# Side-chain replacements in a minibinder against RraB

The target is the ribonuclease E inhibitor RraB from a Chloroflexota bacterium; the sequence used here may be one domain of the protein. The binding site spans a group of strands, a neighbouring helix and nearby loops. The binder is a 75-residue minibinder.

Target sequence: MGWLFRKKPAASGTAAMDSMVLGQLHKAGSDLAQPHEVDNFLYFPDETTARLAADRLRTSSNTVDVAPGAKGRDWCLKAVVVVIPTPQNIAEMRARMEAVAHALKGDYDGWGAPIVPKP

Starting binder: MAEEFVPTEDELRAIRRRLRERLPEFRDYRILEVLLLPGEPYIVVVFEELGDDDDADPRIRYVMMNRSRLRDDDQ

Predicted complex (target, then binder):
Amino acid sequence: MGWLFRKKPAASGTAAMDSMVLGQLHKAGSDLAQPHEVDNFLYFPDETTARLAADRLRTSSNTVDVAPGAKGRDWCLKAVVVVIPTPQNIAEMRARMEAVAHALKGDYDGWGAPIVPKP
Amino acid sequence: MAEEFVPTEDELRAIRRRLRERLPEFRDYRILEVLLLPGEPYIVVVFEELGDDDDADPRIRYVMMNRSRLRDDDQ
Repeated sequence: MGWLFRKKPAASGTAAMDSMVLGQLHKAGSDLAQPHEVDNFLYFPDETTARLAADRLRTSSNTVDVAPGAKGRDWCLKAVVVVIPTPQNIAEMRARMEAVAHALKGDYDGWGAPIVPKP
Repeated sequence: MAEEFVPTEDELRAIRRRLRERLPEFRDYRILEVLLLPGEPYIVVVFEELGDDDDADPRIRYVMMNRSRLRDDDQ
């Protein structure tokens, strides 16, 4: 049994949400043994802060893009990391993103990924 | 386990706005479902992205969003 559905931790929402999303990807046909382009979304109150965060994240991200939010009230940073999406790799990725967000008074607002079918 | 829930019209509008911010490279999205894990601040949006590649099925994406940020966005 490689799945942990029956052993749901009482941990914070981050671990539970990661496990749920990974389970949904697997159920939908994603091959979790393959690298996925995982998008991470951070929000900052101003452009200067968002671009500073982008500079920090470029050392460990395949791409980083900064754009103003649609309502002009915040700035969206998207950091793409190509990773085999094991629970540990996702947790390490999230922790790094959250640390940058925390240090610069932004918010980490989750991650997303496409389905990657078996070859 | 995740549960399907029905966003309000305001939430759905906010979800679409946030998707367009996050994924500006795609012109069209079709939201398939929105999932909630009870007690968690996040929702998961399941949607199709429409691209130029016609040799594969539409690509489905899963994206987490903080639900409270969607409500603040509606102010």

Nothing here is measured in a laboratory: all structures and outcomes are computed predictions.

In the starting model, the binder's third strand makes backbone hydrogen bonds with target Trp111, Ala113 and Ile115. On one side, the binder's strands meet the target helix carrying Met17 and Gln24. On the other, its two helices reach the region around target Tyr43, Asp74 and Asp109. Each trial makes one replacement in the best design so far, the incumbent, and is compared with it.

## Trial 1: Ile60Val

If the binder undergoes Ile60Val, its complex with the target is predicted to form about as readily. Position 60, in the third strand, pairs its backbone with that of target Ile115 and rests against the same residue. Valine is one carbon smaller but also β-branched and well suited to a strand, and it keeps both interactions. The starting design remains the incumbent.

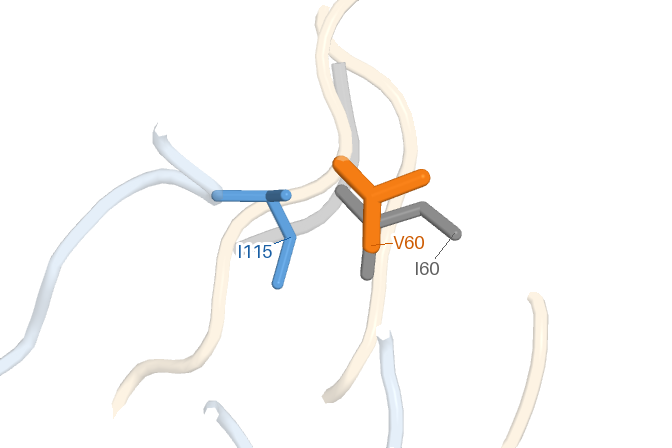
Binder Ile60Val beside target Ile115, with the old side chain in gray, the new one in orange and the target in blue. These views use one predicted model apiece and draw its polar contacts as dashes; the discussion ignores those that don't recur across predictions.

## Trial 2: Leu35Ile

For Leu35Ile, the prediction is essentially no effect on binding. Leucine in the binder's first strand lies against target Gln24, and its isomer does the same. Binder Tyr42 loses its packing against target Asp109, at no evident cost. The replacement is not kept.

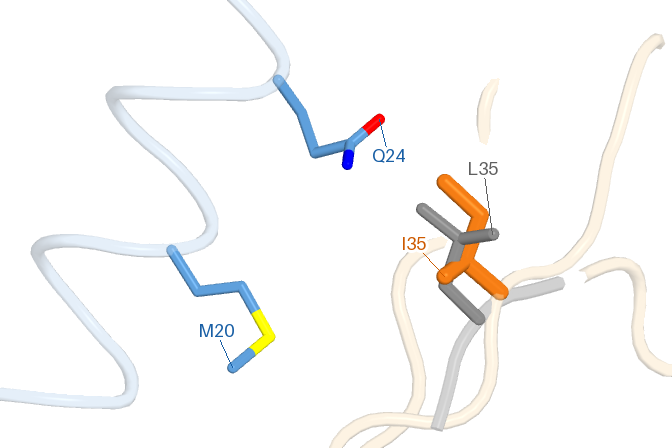
Binder Leu35Ile with target Met20 and Gln24.

## Trial 3: Arg61Lys

The computed outcome of Arg61Lys for engagement of the target is no real change. Arginine in the third strand forms a salt bridge with target Asp39 and touches Pro114. Lysine preserves the positive charge and both contacts, and also meets target Ala113. The incumbent stands.

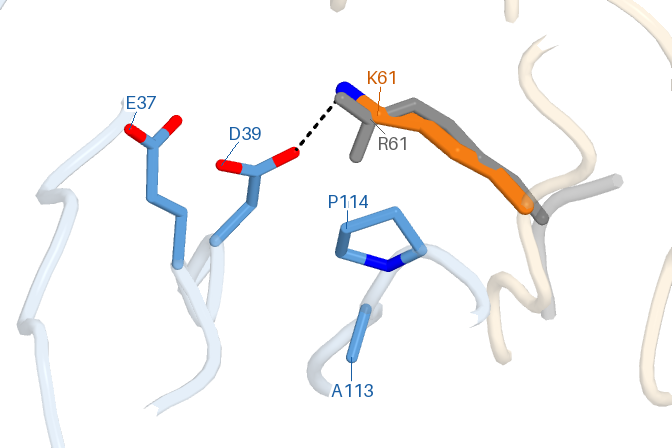
Binder Arg61Lys with target Glu37, Asp39, Ala113 and Pro114.

## Trial 4: Arg61Ala

With Arg61Ala, the complex is expected to form about as readily as before. Alanine still touches target Pro114 but gives up the salt bridge to Asp39. Meanwhile, binder Arg59 and Val63 gain contacts with target Pro114 and Gly112, respectively. Either the bridge contributes little or the new packing offsets its loss. Arg61 stays.

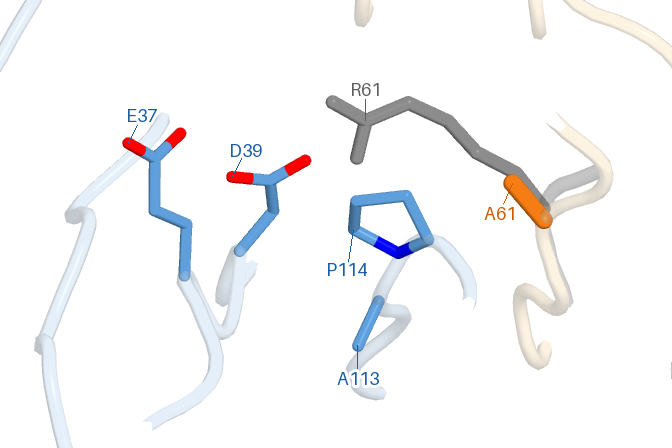
Binder Arg61Ala near target Glu37, Asp39, Ala113 and Pro114.

## Trial 5: Arg17Lys

Arg17Lys is predicted to reduce binding. Arginine in the first helix lies along target loop residues Ala70 and Lys71, despite sharing the latter's charge. Lysine reaches only Ala70. Also lost are the salt bridge from binder Arg18 to target Asp74 and the hydrogen bond from the backbone of binder Asp73 to target Lys71.

Arginine's longer reach and flat guanidinium group may help seat this loop, so conserving charge need not conserve a residue's role. The incumbent keeps Arg17.

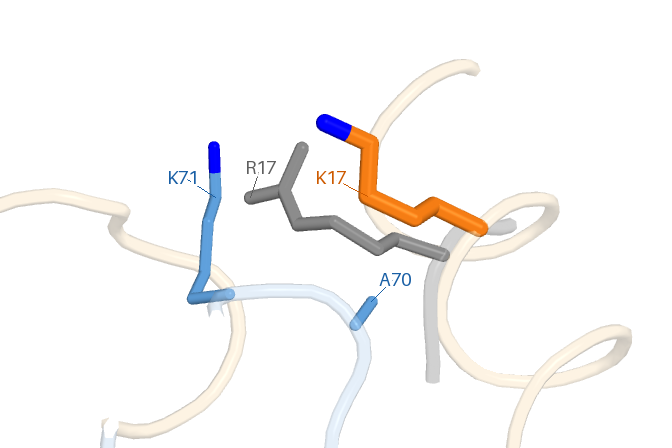
Binder Arg17Lys with target Ala70 and Lys71.

## Trial 6: Tyr62Thr

The modelled result of Tyr62Thr is about the same engagement. From the third strand, tyrosine covers target Gln24, Leu25, Ala28 and Ile115. The smaller threonine loses Ala28 and Ile115 but retains the backbone pairing with target Ala113.

Elsewhere, binder Glu33 gains a salt bridge to target Lys27, and binder Leu35 and Val46 add packing against the target helix, while binder Arg18 loses target Tyr43 and Asp74. These shifts may balance out. Threonine is not carried forward.

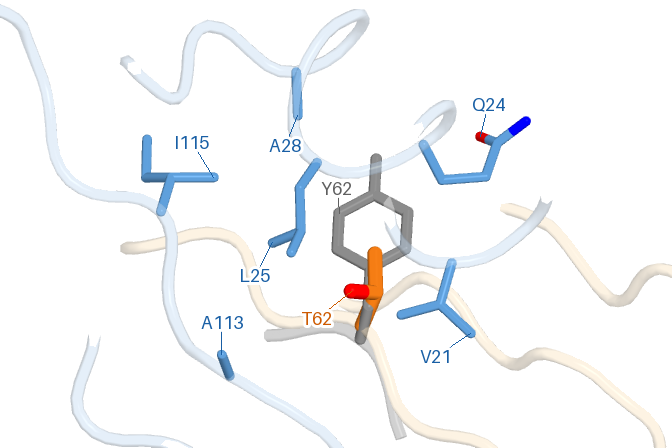
Binder Tyr62Thr with target Val21, Gln24, Leu25, Ala28, Ala113 and Ile115.

## Trial 7: Asn66Ser

If the binder takes Asn66Ser, the complex is predicted to form more readily. Asparagine, in the third strand, bonds to target Asp109 only through its backbone. Serine keeps that bond and adds one from its side chain, which suggests that a short hydroxyl donor is better placed for this carboxylate. Binder Leu35 also gains contact with target Met20, while binder Val63 loses target Phe41. The Asn66Ser design becomes the incumbent.

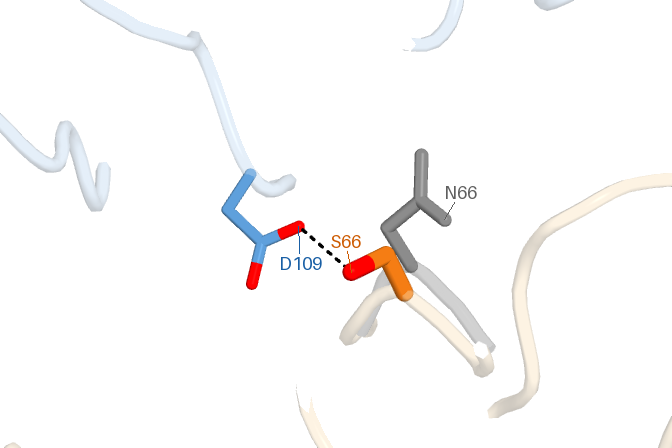
Binder Asn66Ser beside target Asp109.

## Trial 8: Glu21Arg

For Glu21Arg, the prediction is a large reduction in binding. Glutamate in the first helix hydrogen-bonds to target Tyr43 and the backbone of Ala70, and fits against Tyr43, Gly69 and Cys76. It also sits near target Asp74, so a positive charge might look attractive here.

Arginine, however, trades all those contacts for a hydrogen bond to the Asp74 backbone, and binder Arg17 loses its hold on target Ala70 and Lys71. A long hydrogen-bond donor apparently cannot stand in for a shorter acceptor. Glu21 stays.

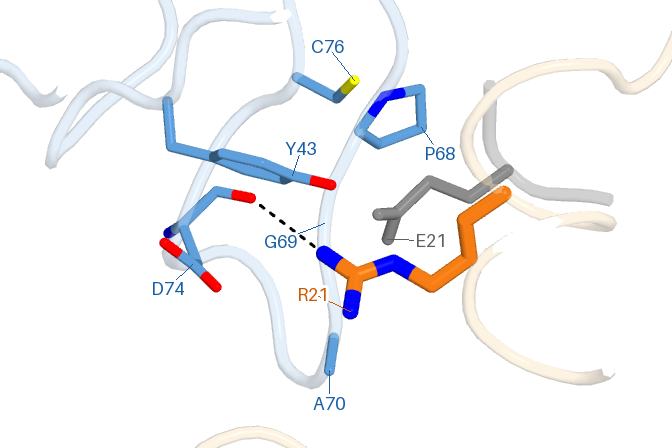
Binder Glu21Arg with target Tyr43, Pro68, Gly69, Ala70, Asp74 and Cys76.

## Trial 9: Arg69Glu

The predicted outcome of Arg69Glu is little change in engagement. Arginine in the second helix touches target Tyr43 and forms salt bridges with Asp74, Asp107 and Asp109. Glutamate, whose charge is ill suited to this acidic patch, makes no lasting target contact, and the binder adopts a different pose.

The contacts do not explain the even result, and the changed pose prevents us from concluding that arginine is idle in the original one. The incumbent is retained.

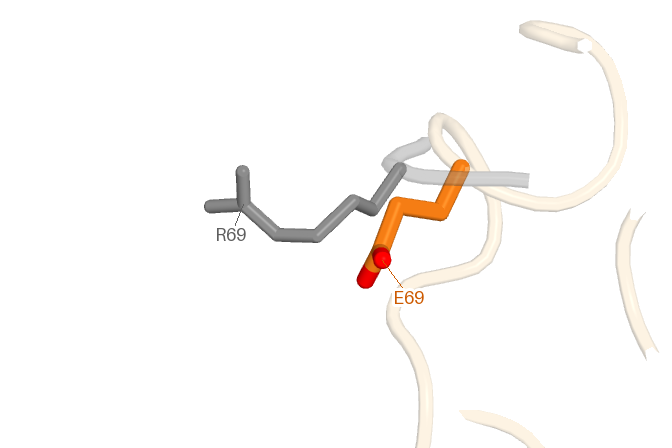
Binder Arg69Glu, with the old binder laid onto the new pose and no target residue close enough to be drawn.

## Trial 10: Leu23Asn

After Leu23Asn, the complex is expected to form about as readily. This binder loop leucine only grazes target Asp39, Phe41 and Lys78, and asparagine brushes Lys78 alone. Binder Val63 regains contact with target Phe41. There is probably little packing for the polar replacement to forfeit, and it is not adopted.

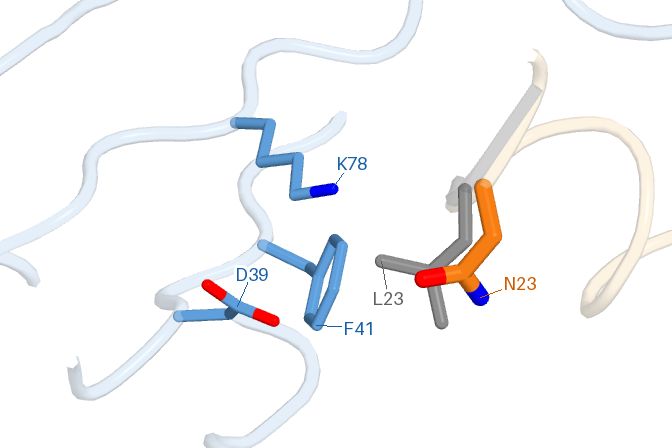
Binder Leu23Asn with target Asp39, Phe41 and Lys78.

## Trial 11: Glu21Ala

Glu21Ala is computed to weaken binding. Alanine touches target Ala70 but cannot make glutamate's hydrogen bonds to Tyr43 and the Ala70 backbone. Binder Arg18 also loses its bridge to target Asp74, and the backbone of binder Arg22 its bond to target Lys78. Because alanine adds neither bulk nor charge, the loss suggests that glutamate's own interactions matter. The incumbent stands.

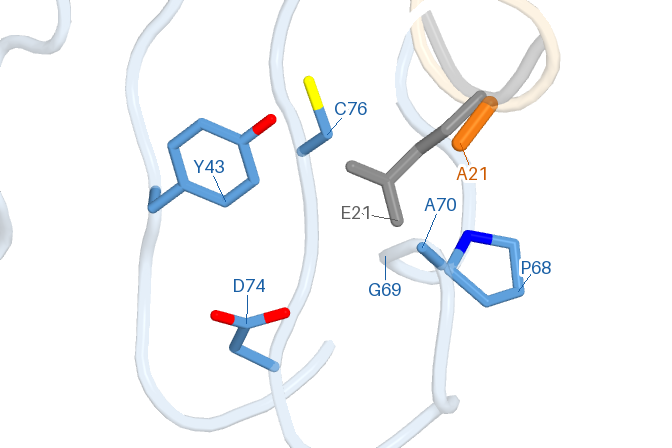
Binder Glu21Ala with target Tyr43, Pro68, Gly69, Ala70, Asp74 and Cys76.

## Trial 12: Ile60Val

The modelled outcome of Ile60Val, now in the design carrying Ser66, is again no appreciable change. Both side chains lie against target Ile115, and the backbone pairing persists. Isoleucine's extra carbon seems unimportant in either background. Ile60 remains.

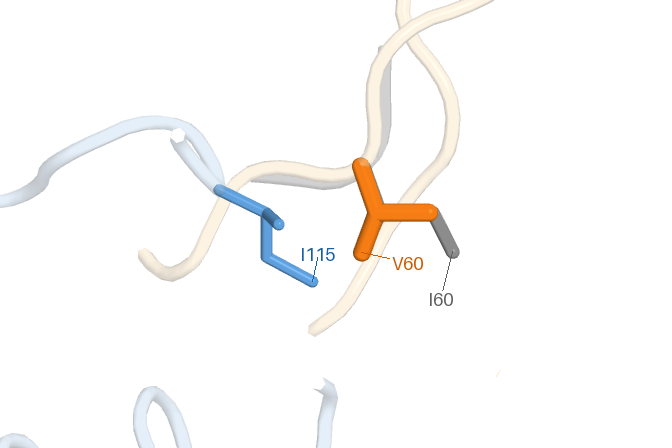
Binder Ile60Val next to target Ile115.

## Trial 13: Arg71His

If the binder undergoes Arg71His, the complex is predicted to form about as readily. Neither side chain at this second-helix position holds a consistent contact with the target, which probably explains the tolerance. Binder Arg69 gains packing against target Asp109, while binder Arg18 loses its bridge to target Asp74. Histidine is not kept.

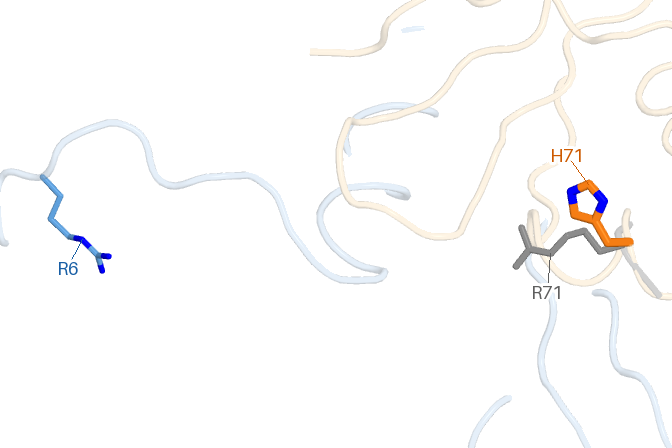
Binder Arg71His with target Arg6.

## Trial 14: Glu21Phe

For Glu21Phe, the prediction is much weaker binding. The ring contacts target Tyr43, Pro68, Gly69 and Cys76 but supplies none of glutamate's hydrogen bonds. Neighbouring binder Arg22 loses its bonds to target Tyr43 and Lys78, and binder Arg18 switches its salt bridge from target Asp74 to Asp109.

Phenylalanine and arginine both fare worse than alanine here. A reasonable inference is that losing the carboxylate is costly, and that a bulky substitute adds to the cost. Glu21 is retained.

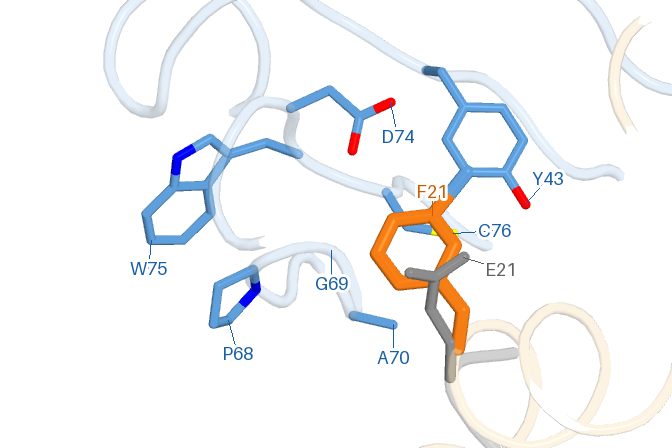
Binder Glu21Phe with target Tyr43, Pro68, Gly69, Ala70, Asp74, Trp75 and Cys76.

## Trial 15: Glu40Tyr

The computed outcome of Glu40Tyr for engagement is an improvement. In the incumbent, this loop glutamate touches only target Met17. Tyrosine lies against both Met17 and Met20 and hydrogen-bonds to the backbone of target Gly13. Aromatic rings pair well with methionine, so a ring with a polar tip plausibly suits this spot.

Binder Leu37 gains contact with target Val21, and binder Leu23 and Val63 with target Phe41. In exchange, binder Ala2 and Leu35 leave target Met20, and binder Arg18 loses its bridge to target Asp74. The incumbent is now Glu40Tyr+Asn66Ser.

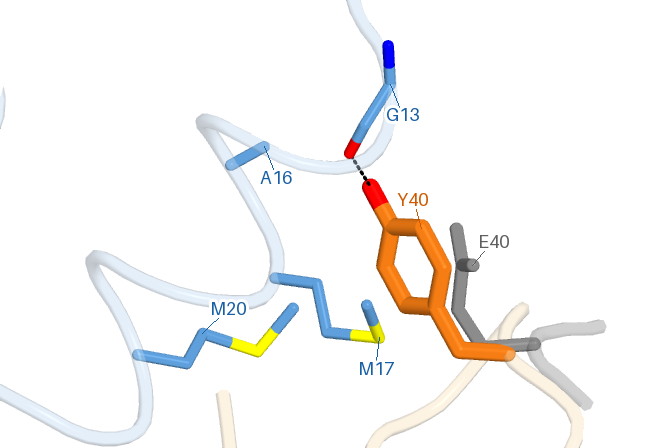
Binder Glu40Tyr with target Gly13, Ala16, Met17 and Met20.

## Trial 16: Arg22Val

With Arg22Val, the complex is expected to form less readily. Arginine in the first helix rests on target Phe41, hydrogen-bonds to Tyr43 and the Asp109 backbone, and forms a salt bridge with Asp109. Valine keeps the Phe41 contact and bonds through its backbone to target Lys78, but has no polar side chain.

Binder Arg18 picks up target Tyr43 and Asp109, apparently without making good the loss. Binder Leu23 and Met64 also lose packing against target Phe41 and Gly110, respectively. Arg22 stays.

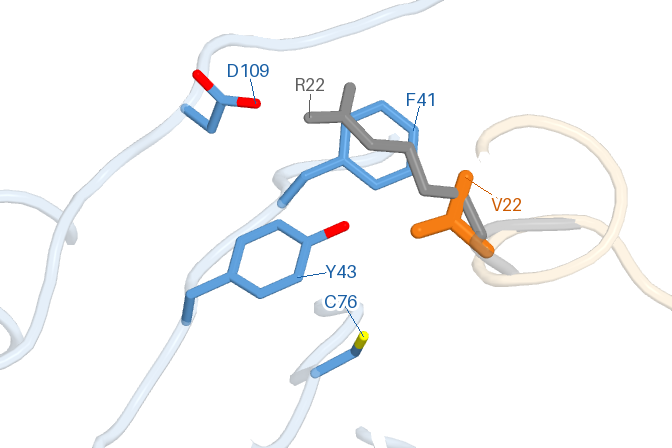
Binder Arg22Val with target Phe41, Tyr43, Cys76 and Asp109.

## Trial 17: Leu23Phe

Leu23Phe is predicted to enhance binding. In this incumbent the loop leucine already meets target Phe41, and phenylalanine extends the contact to Asp39. The third strand gains too, as binder Arg61 touches target Ala113 and binder Val63 touches target Gly112.

Since asparagine makes little difference in the earlier background, the benefit probably comes from a broad ring covering surface that smaller residues reach poorly. Phe23 joins the incumbent.

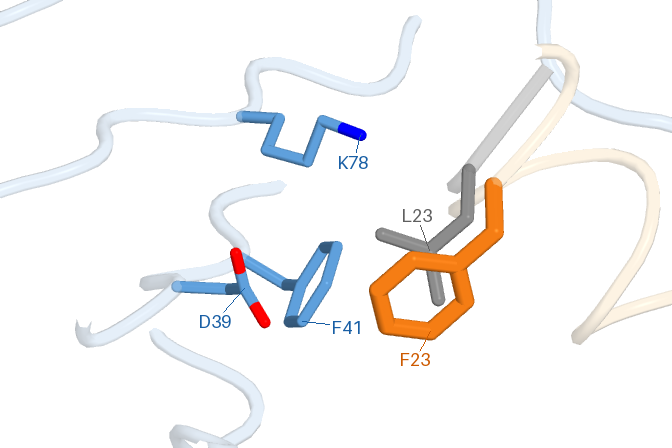
Binder Leu23Phe with target Asp39, Phe41 and Lys78.

## Trial 18: Arg18Glu

The modelled outcome of Arg18Glu is no clear change in engagement. In the incumbent, this first-helix arginine only skims target Tyr43 and Asp74. Glutamate gains a hydrogen bond to Tyr43 but brings negative charge near target Asp109.

Binder Asp72 gains a bridge to target Lys71, and binder Gln75 meets target Arg73. Against this, binder Glu21 and Met64 lose packing with target Tyr43 and Gly110, respectively, and binder Arg69 loses its bridge to target Asp107. Gains and losses may cancel, and the replacement is not kept.

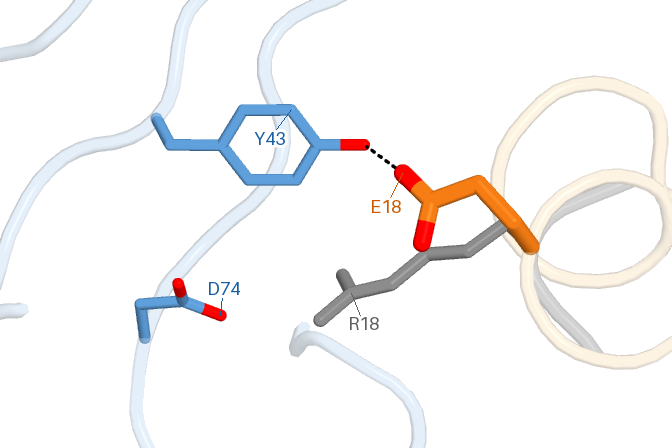
Binder Arg18Glu with target Tyr43 and Asp74.

## The resulting design

The best design overall is Leu23Phe+Glu40Tyr+Asn66Ser. It is predicted to engage RraB far better than the starting binder, and its interface is modelled with confidence.

Final binder: MAEEFVPTEDELRAIRRRLRERFPEFRDYRILEVLLLPGYPYIVVVFEELGDDDDADPRIRYVMMSRSRLRDDDQ

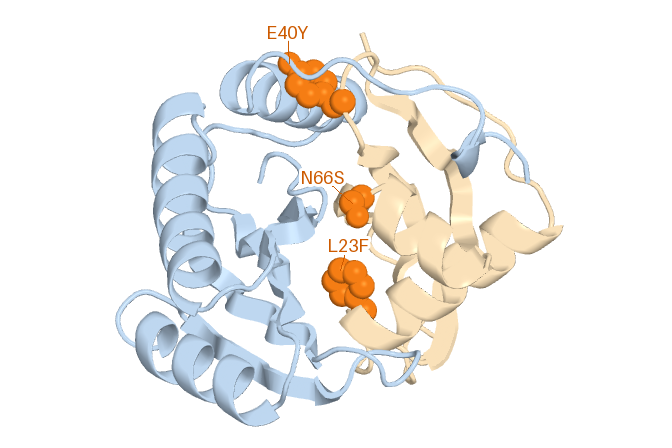
The whole final complex, with the target in pale blue, the binder in pale orange and the side chains that differ from the start as orange spheres.

## What this target wants from a binder

The favored model pairs the backbone of binder positions 60, 62 and 64 with target Ile115, Ala113 and Trp111. Smaller side chains are individually tolerated at 60, 61 and 62. Binder Leu37, Tyr42 and Met64 cover target Met17, although no trial tests them.

The clearest predicted side-chain demands lie in the binder's first helix: arginine at 17 along the target loop, glutamate at 21 to bond with target Tyr43 and Ala70, and arginine at 22 to link target Phe41, Tyr43 and Asp109. Around these, the predictions favor an aromatic ring at 23 against target Phe41, tyrosine at 40 against target Met17 and Met20, and a small hydroxyl side chain at 66 beside target Asp109. The replacements tried at binder positions 18, 35, 69 and 71 make little predicted difference, though reversing the charge at 69 alters the pose.

The predictions argue against lysine at binder position 17, against trading the arginine at 22 for a short nonpolar residue, and against removing the carboxylate at 21, above all in exchange for something bulky.